The starting design was a helical minibinder of 91 residues, and it had no confidently predicted way of sitting on its target, a YolD-like family protein from Brevibacillus. All structures and outcomes described here were computed, and none was measured in an experiment.

Target sequence: MGEKGAGEMTTKPAKVLAASRWGLPQPESLCFEKKEDERLVQQPVIEKSDREAFHYMIRDAGREDYGLSVVWWKPVKGNLGMVCSMWGAVKWIDAHERRIKMVNDEESQWIPMDRIVDVKS

Starting binder sequence: QNESERPADREFIRRMRQLVHKEALRLHKEHGIDFPFAKYIVEVVDDIDNLTEAFFSELIRLLRKLKDASPEEREEIIREIIELLRKVISQ

Backbone model:
């Protein structure tokens, strides 16, 4: 039973942008950004134990001032949405609204805890 | 006694990744590297599987060395970081 489709459905995490000033690989991905609308997926199912681990990691990063990578699902159309990611600092944890605020030099985002699909760090 | 040793190895790798996140953020805040480069370093350690303890140890050593580097040393250390990253990306 091969439910592992093409495995290469462009599931690479956020495209790697190389800083040209440092001689890293150039981001051919700039051209490819315009095709991301075709990557809509249903909201991933996250086990309760993973959600609890993510919440712990978020609180720890905010308290210890670690950088944190967060991956979340954002609804776009119907029951489909796109997977987003961001690296930055946890600026605020709003327990009442159950969302966090992440910031970096490029953006700030309020991310609902129920839509977080992965946390690293 | 081989029965219970694996948790320490995995915990060590996880701690090293956390250190990379922390050092990259610190270096950017201190203007040692710009944000795109800091983000690139973090994405490499987040996305590439099977990075070795040797890789993490060397990367962390270089990031920490960069903090105290003279202007002459800084450029060479950055080149060493870039070469280390290229090796794992091209694997």

Each design was made by mutating the best binder so far, called the parent, and was compared with it. Mutation positions always refer to the binder.

## Design 1: positions 42 and 47

Changing V to W at position 42 and D to V at position 47, both in helix 2, gave a predicted loss. The mutations added a bulky ring and replaced a charge with a hydrophobic branch. Neither this design nor the parent had a reliable placement on the target, so contacts could not explain the result. The starting design remained the parent.

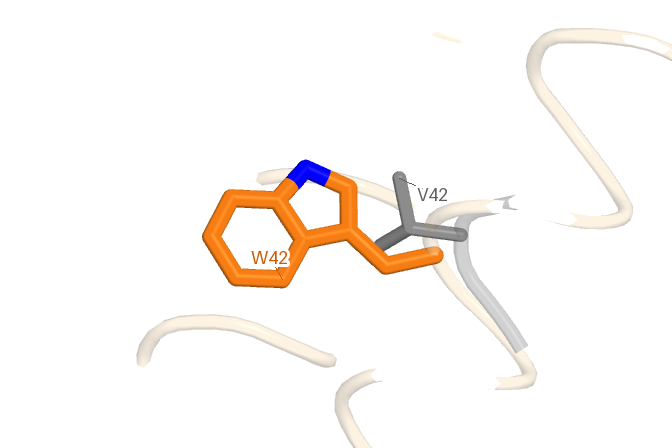
V to W at position 42, with the old binder laid onto the new pose, in colours of gray for the old side chain, orange for the new and blue for target residues, though none is close enough to be drawn here. In every panel, a dashed line is a polar contact in that particular model; a bond that most other predictions lack is treated as absent in the text.

## Design 2: position 82

The mutation of I to V at position 82, in helix 4, was predicted to be neutral. Valine keeps the branched, hydrophobic character of isoleucine with one carbon fewer. The binder's placement stayed uncertain, and the mutation was not kept.

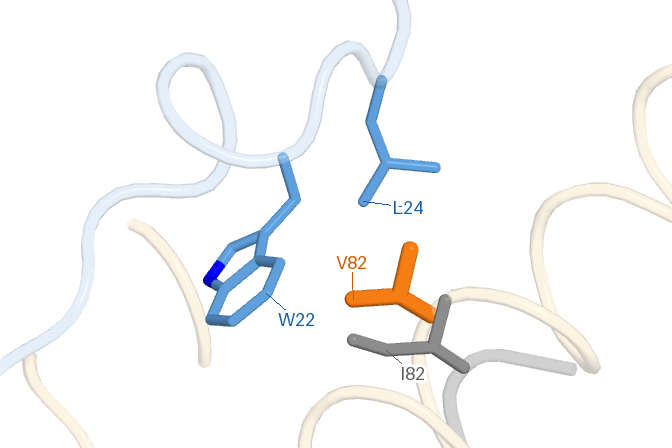
I to V at position 82, with target residues W22 and L24.

## Design 3: position 37

Replacing F with L at position 37, in helix 2, was predicted to be tolerated. An aromatic ring gave way to a smaller aliphatic group, but there was still no dependable interface in which to judge the exchange. The parent was unchanged.

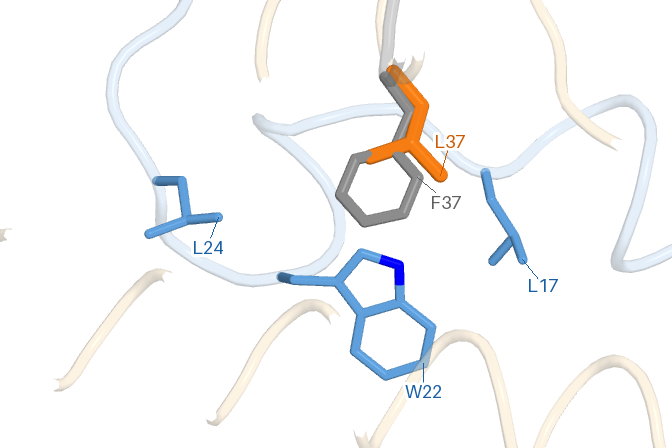
F to L at position 37, with target residues L17, W22 and L24.

## Design 4: positions 46, 47 and 86

Together, D to N at position 46, D to N at position 47 and R to K at position 86 were predicted to be advantageous. The binder now settled into a defined position. In its helix 2, N46 hydrogen-bonded to target S69, lay against target K120 and also bonded to that lysine through its own backbone, while N47 rested on target F32. K86, in helix 4, only grazed target W22 and G23.

Asparagine is about the size of aspartate, but it is uncharged and can donate hydrogen bonds as well as accept them. Removing the neighbouring negative charges may have made this part of helix 2 easier to bury, although no mutation was tested alone. This design became the parent.

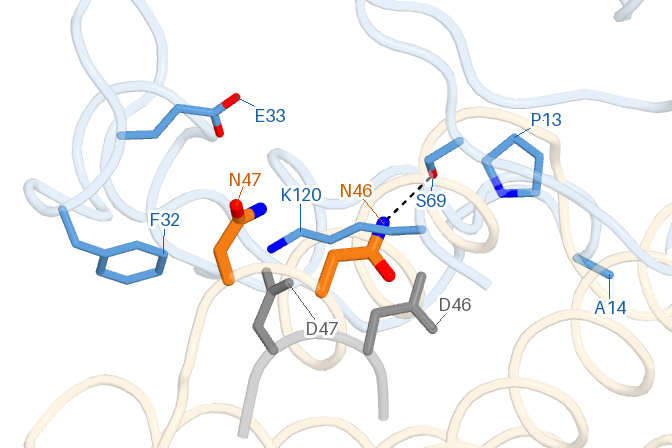
D to N at positions 46 and 47, with target residues including F32, S69 and K120.

## Design 5: position 25

A large predicted gain followed from L to W at position 25, in helix 1. The leucine had packed against target Y66 and W87. The tryptophan kept those partners and extended to G67, G88, A89 and N104. Glycine and alanine leave the target's backbone accessible, and the broad, flat indole probably covered a surface that leucine was too small to fill.

Elsewhere, binder F37, Y40 and I48 picked up contacts with target W22, F32 and L30, respectively, while binder K29 lost its salt bridge to target D65. Because this was the only mutation, the improvement could be assigned to W25, and it was carried forward.

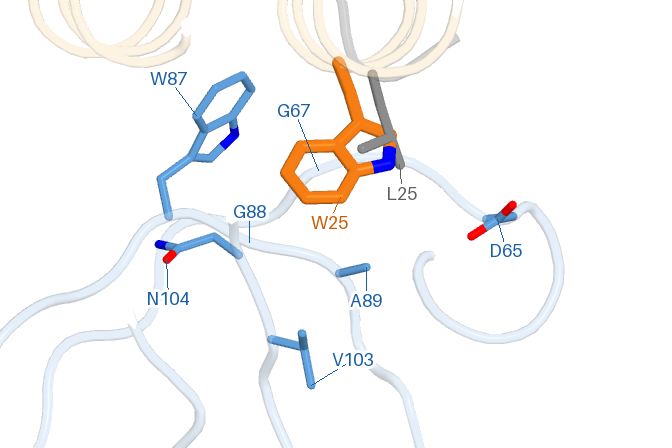
L to W at position 25, with target residues including G67, W87, G88, A89 and N104.

## Design 6: positions 18, 21 and 48

The combination of Q to R at position 18, H to N at position 21 and I to L at position 48 was predicted to be strongly deleterious. In binder helix 1, Q18 had hydrogen-bonded to target Y66 and made a backbone-to-backbone bond with target S121, whereas R18 merely packed against S121. Binder N21 kept the histidine's hydrogen bond to target W87 but lacked its bond to the backbone of G67. In a binder loop, L48 failed to hold the contact that isoleucine had made with target L30.

Binder N47 regained contact with target F32, and binder Y40 moved from F32 to P27. The lost hydrogen bonds and packing were plausible causes, but their shares could not be separated. Design 5 remained the parent.

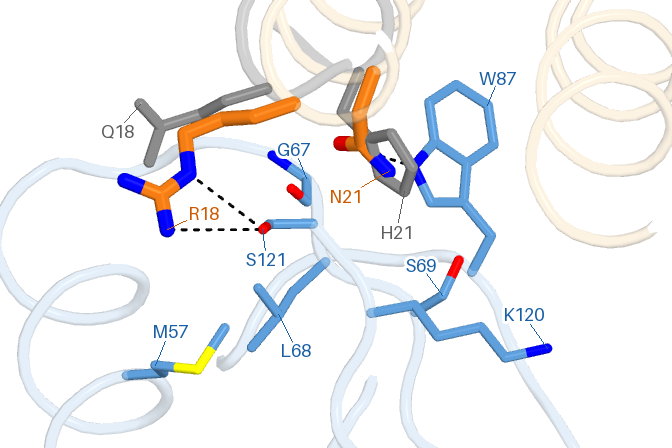
H to N at position 21 and Q to R at position 18, with target residues including G67, W87 and S121.

## Design 7: position 89

Shortening I to V at position 89, in helix 4, was expected neither to help nor to hurt. The isoleucine had touched target P25, P27 and L30, and the valine reached only P25. Binder E43 also lost contact with target F32. These contacts apparently contributed little, and the parent was retained.

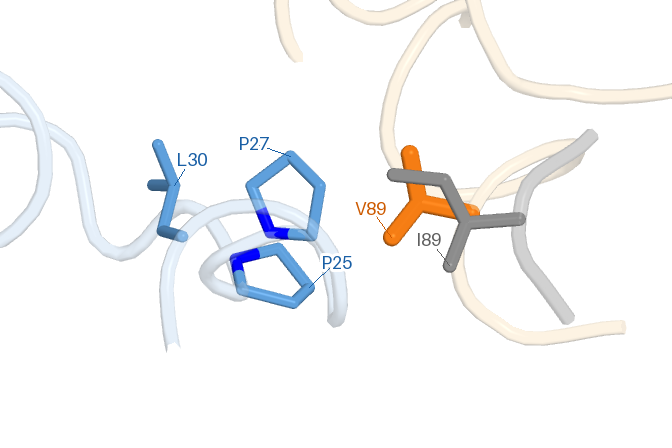
I to V at position 89, with target residues P25, P27 and L30.

## Design 8: position 82

Made on the current parent, I to V at position 82 was again predicted to be neutral. This time its surroundings were defined, and both side chains packed against target W22 and L24. Either branched hydrophobic residue seemed able to serve this patch. Isoleucine stayed.

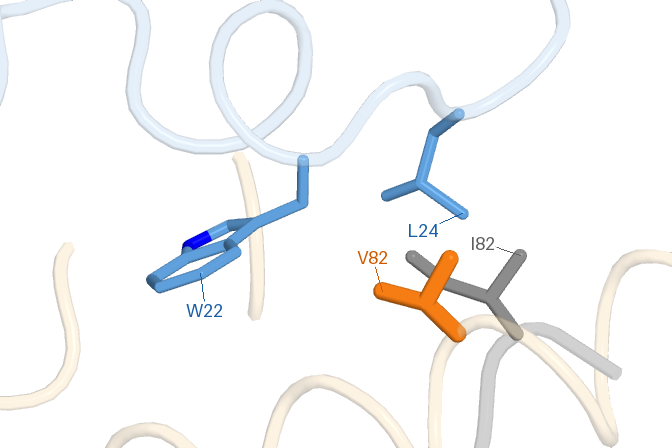
I to V at position 82, with target residues W22 and L24.

## Design 9: positions 21 and 22

Pairing H to N at position 21 with K to R at position 22 was predicted to be beneficial. Binder N21 preserved the histidine's hydrogen bonds to target W87 and the backbone of G67, and added one to the backbone of S121. Binder R22 lay against target Y66, as the lysine had. Binder F37 and Y40 lost their contacts with target W22 and F32, respectively.

The compact amide may have suited the nearby backbone groups, and arginine's flat guanidinium often packs well on aromatic rings, but neither mutation was isolated. N21 had also appeared in design 6, where it missed G67, so its effect probably depended on the surrounding residues. Both mutations entered the new parent.

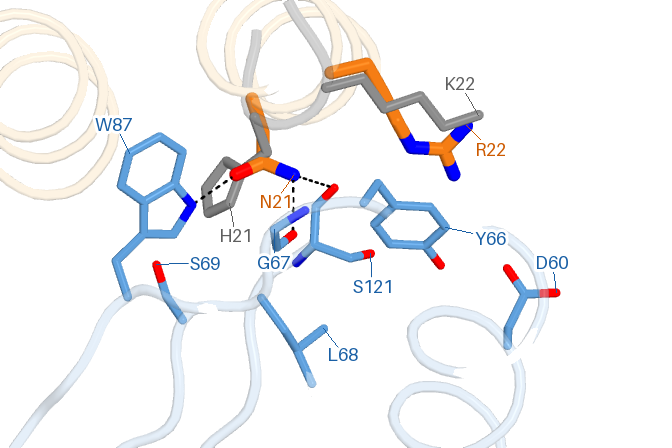
H to N at position 21 and K to R at position 22, with target residues including Y66, G67, W87 and S121.

## Design 10: positions 9 and 43

No predicted gain or loss came from D to S at position 9 with E to N at position 43. Position 9, in helix 1, had no persistent contact with the target before or after, and position 43, in helix 2, only brushed target L30 in either form. These negative charges seemed too peripheral to matter. Neither mutation was kept.

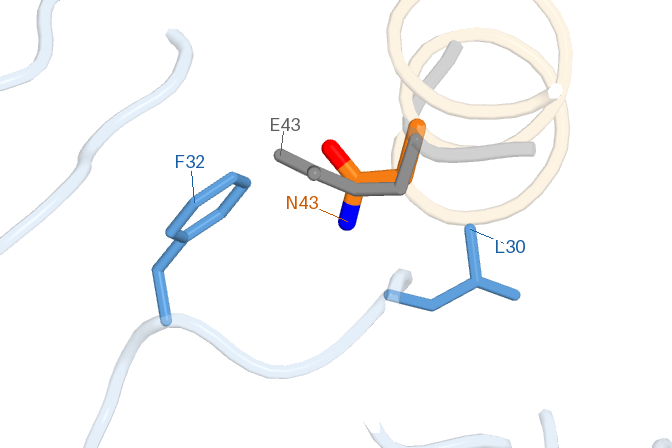
E to N at position 43, with target residues L30 and F32.

## Design 11: positions 38 and 75

A to S at position 38 and E to S at position 75 were predicted to be tolerated together. In binder helix 2, S38 packed against target W87 as alanine had, suggesting room for a small hydroxyl group. In helix 4, S75 gave up the glutamate's faint contact with target W22. Binder D34, P36 and F37 gained contacts with W22, while binder K86 lost its contact with target P25. With no net benefit predicted, design 9 remained the parent.

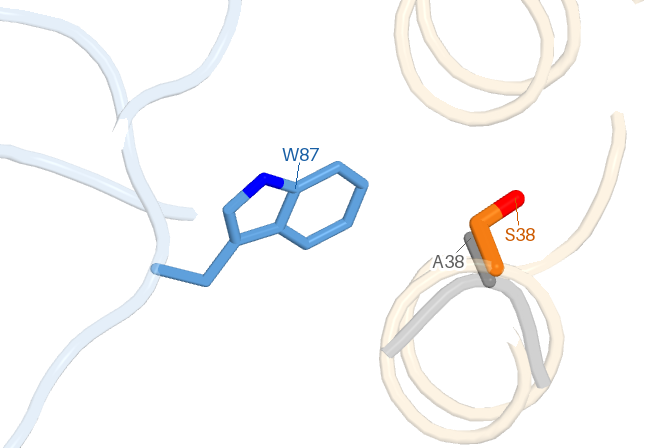
A to S at position 38, with target residue W87.

## Design 12: positions 32, 35 and 42

Changing G to M at position 32, F to K at position 35 and V to M at position 42 produced a large predicted loss. The binder could no longer be placed with confidence. In the parent's helix 2, F35 had packed against target W87, N104, D105 and E106, and V42 had also rested on W87.

Lysine might seem a good partner for the acidic D105 and E106, but it cannot supply phenylalanine's flat ring. The longer methionine may have crowded W87. Binder G32 had made no lasting target contact, yet its loop may have needed glycine's flexibility. Any of these changes could have been responsible, and all were discarded.

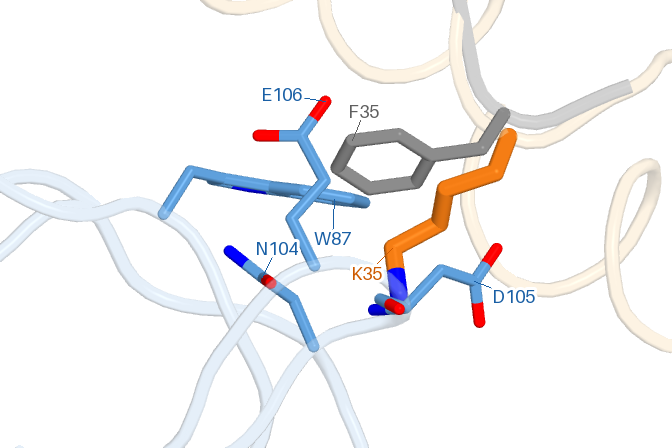
F to K at position 35, with target residues W87, N104, D105 and E106.

## Design 13: position 43

The mutation of E to D at position 43 was predicted to be neutral. The shorter acid, like the glutamate, made only glancing contact with target L30. Binder K39 lost its salt bridge to target E106, which suggested that this ion pair was dispensable. The parent stayed as it was.

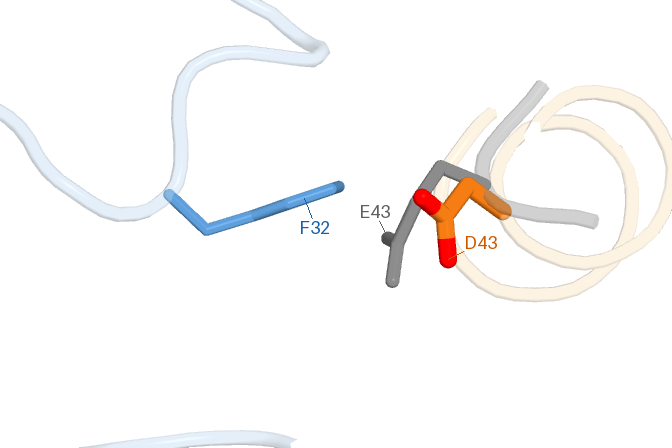
E to D at position 43, with target residue F32.

## Design 14: positions 24 and 79

A to H at position 24, combined with R to N at position 79, was expected to hurt substantially. In binder helix 1, H24 still packed against target W87, but nearby N21 lost its hydrogen bond to the backbone of target G67. In helix 4, N79 lacked the arginine's contact with target W22, although binder F37 gained one there.

The histidine ring may have been too large for the space alanine had occupied, nudging helix 1 out of position, but this design alone could not distinguish that from the change at position 79. Neither mutation was carried forward.

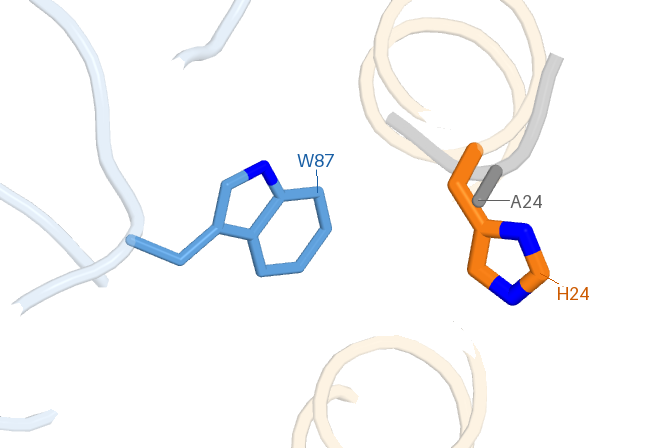
A to H at position 24, with target residue W87.

## Design 15: position 79

On its own, R to S at position 79 was predicted to be tolerated. Serine, like asparagine before it, made no sustained contact with target W22. The arginine's packing therefore appeared optional, which pointed toward H24 as the likelier cause of the predicted loss in design 14, though serine and asparagine need not behave alike. The parent kept R79.

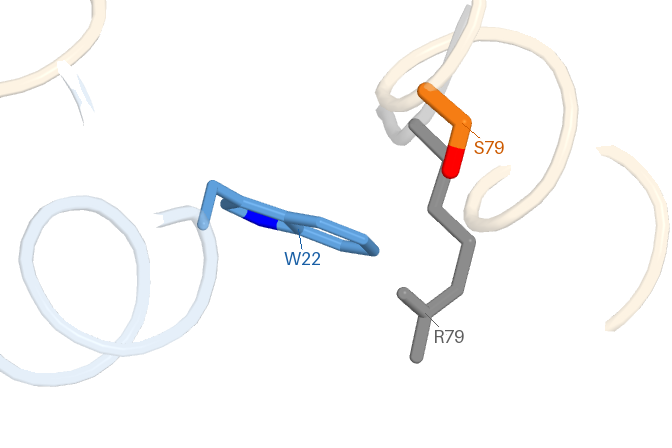
R to S at position 79, with target residue W22.

## Design 16: positions 24, 34 and 48

The set of A to P at position 24, D to H at position 34 and I to L at position 48 was predicted to be severely damaging. No reliable binding arrangement remained. In the parent, A24 had packed against target W87, the loop residue D34 had hydrogen-bonded to the backbone of target A18, and I48 had just grazed target S29.

Proline lacks the amide hydrogen that a helix needs and may have distorted helix 1. Histidine may also have been a poor substitute for aspartate as an acceptor from the target's backbone. L48 had now appeared in two designs with large predicted losses, but never alone, so the cause remained unresolved. The parent was retained.

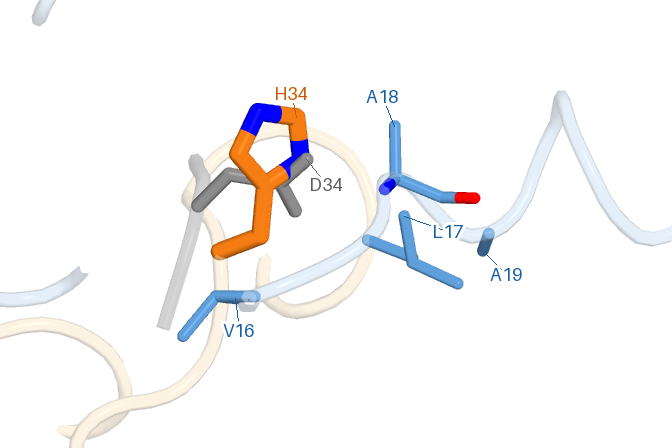
D to H at position 34, with the variant laid onto the earlier design's pose and target residues V16, L17, A18 and A19 drawn.

## What the predictions favor

Design 9 was the best overall, with a confidently modelled interface and a large predicted gain over the start. It carried N21, R22, W25, N46, N47 and K86.

Final binder sequence: QNESERPADREFIRRMRQLVNREAWRLHKEHGIDFPFAKYIVEVVNNIDNLTEAFFSELIRLLRKLKDASPEEREEIIREIIELLKKVISQ

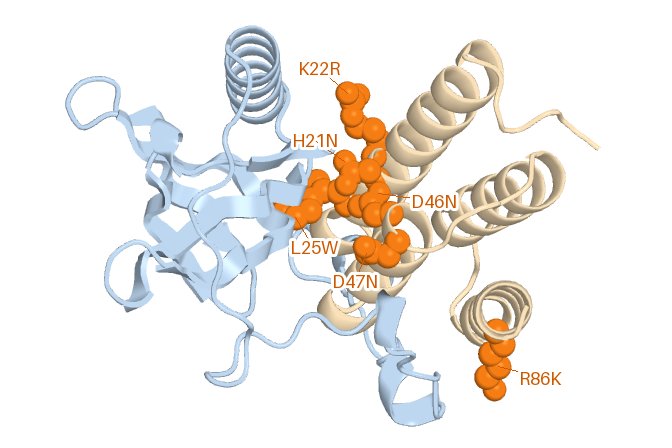
The whole final complex, with the target in pale blue, the binder in pale orange and the side chains that differ from the start as orange spheres.

The modelled interface centred on target W87, which was surrounded by binder N21, A24, W25, F35, A38, K39 and V42. The clearest preference was for a large aromatic at binder position 25, spreading over target Y66, G67, W87, G88 and A89. Around it, the predictions favored keeping a small residue at 24, phenylalanine at 35 and valine at 42, although these were changed only in combinations. Position 38 accepted alanine or serine.

Polar side chains were favored where they could meet the target's hydrogen-bonding groups: binder N21 with W87 and the backbones of G67 and S121, binder D34 with the backbone of A18, and binder H28 with D105. The best design also kept binder Q18 beside target S121 and had R22 on target Y66. Uncharged amides at binder positions 46 and 47, finally lying against target K120 and L30, were favored as part of a group of mutations.

A second, largely hydrophobic patch, formed by target W22, L24, P25 and P27, was covered by binder F37, Y40 and helix 4. It appeared more forgiving, accepting valine at binder position 82 or 89 and serine at 79. Individual salt bridges seemed to matter less than close packing. The predictions argued against combinations that put bulk or proline into helix 1 at position 24, removed the ring at position 35, or stripped away hydrogen bonds to the target's backbone.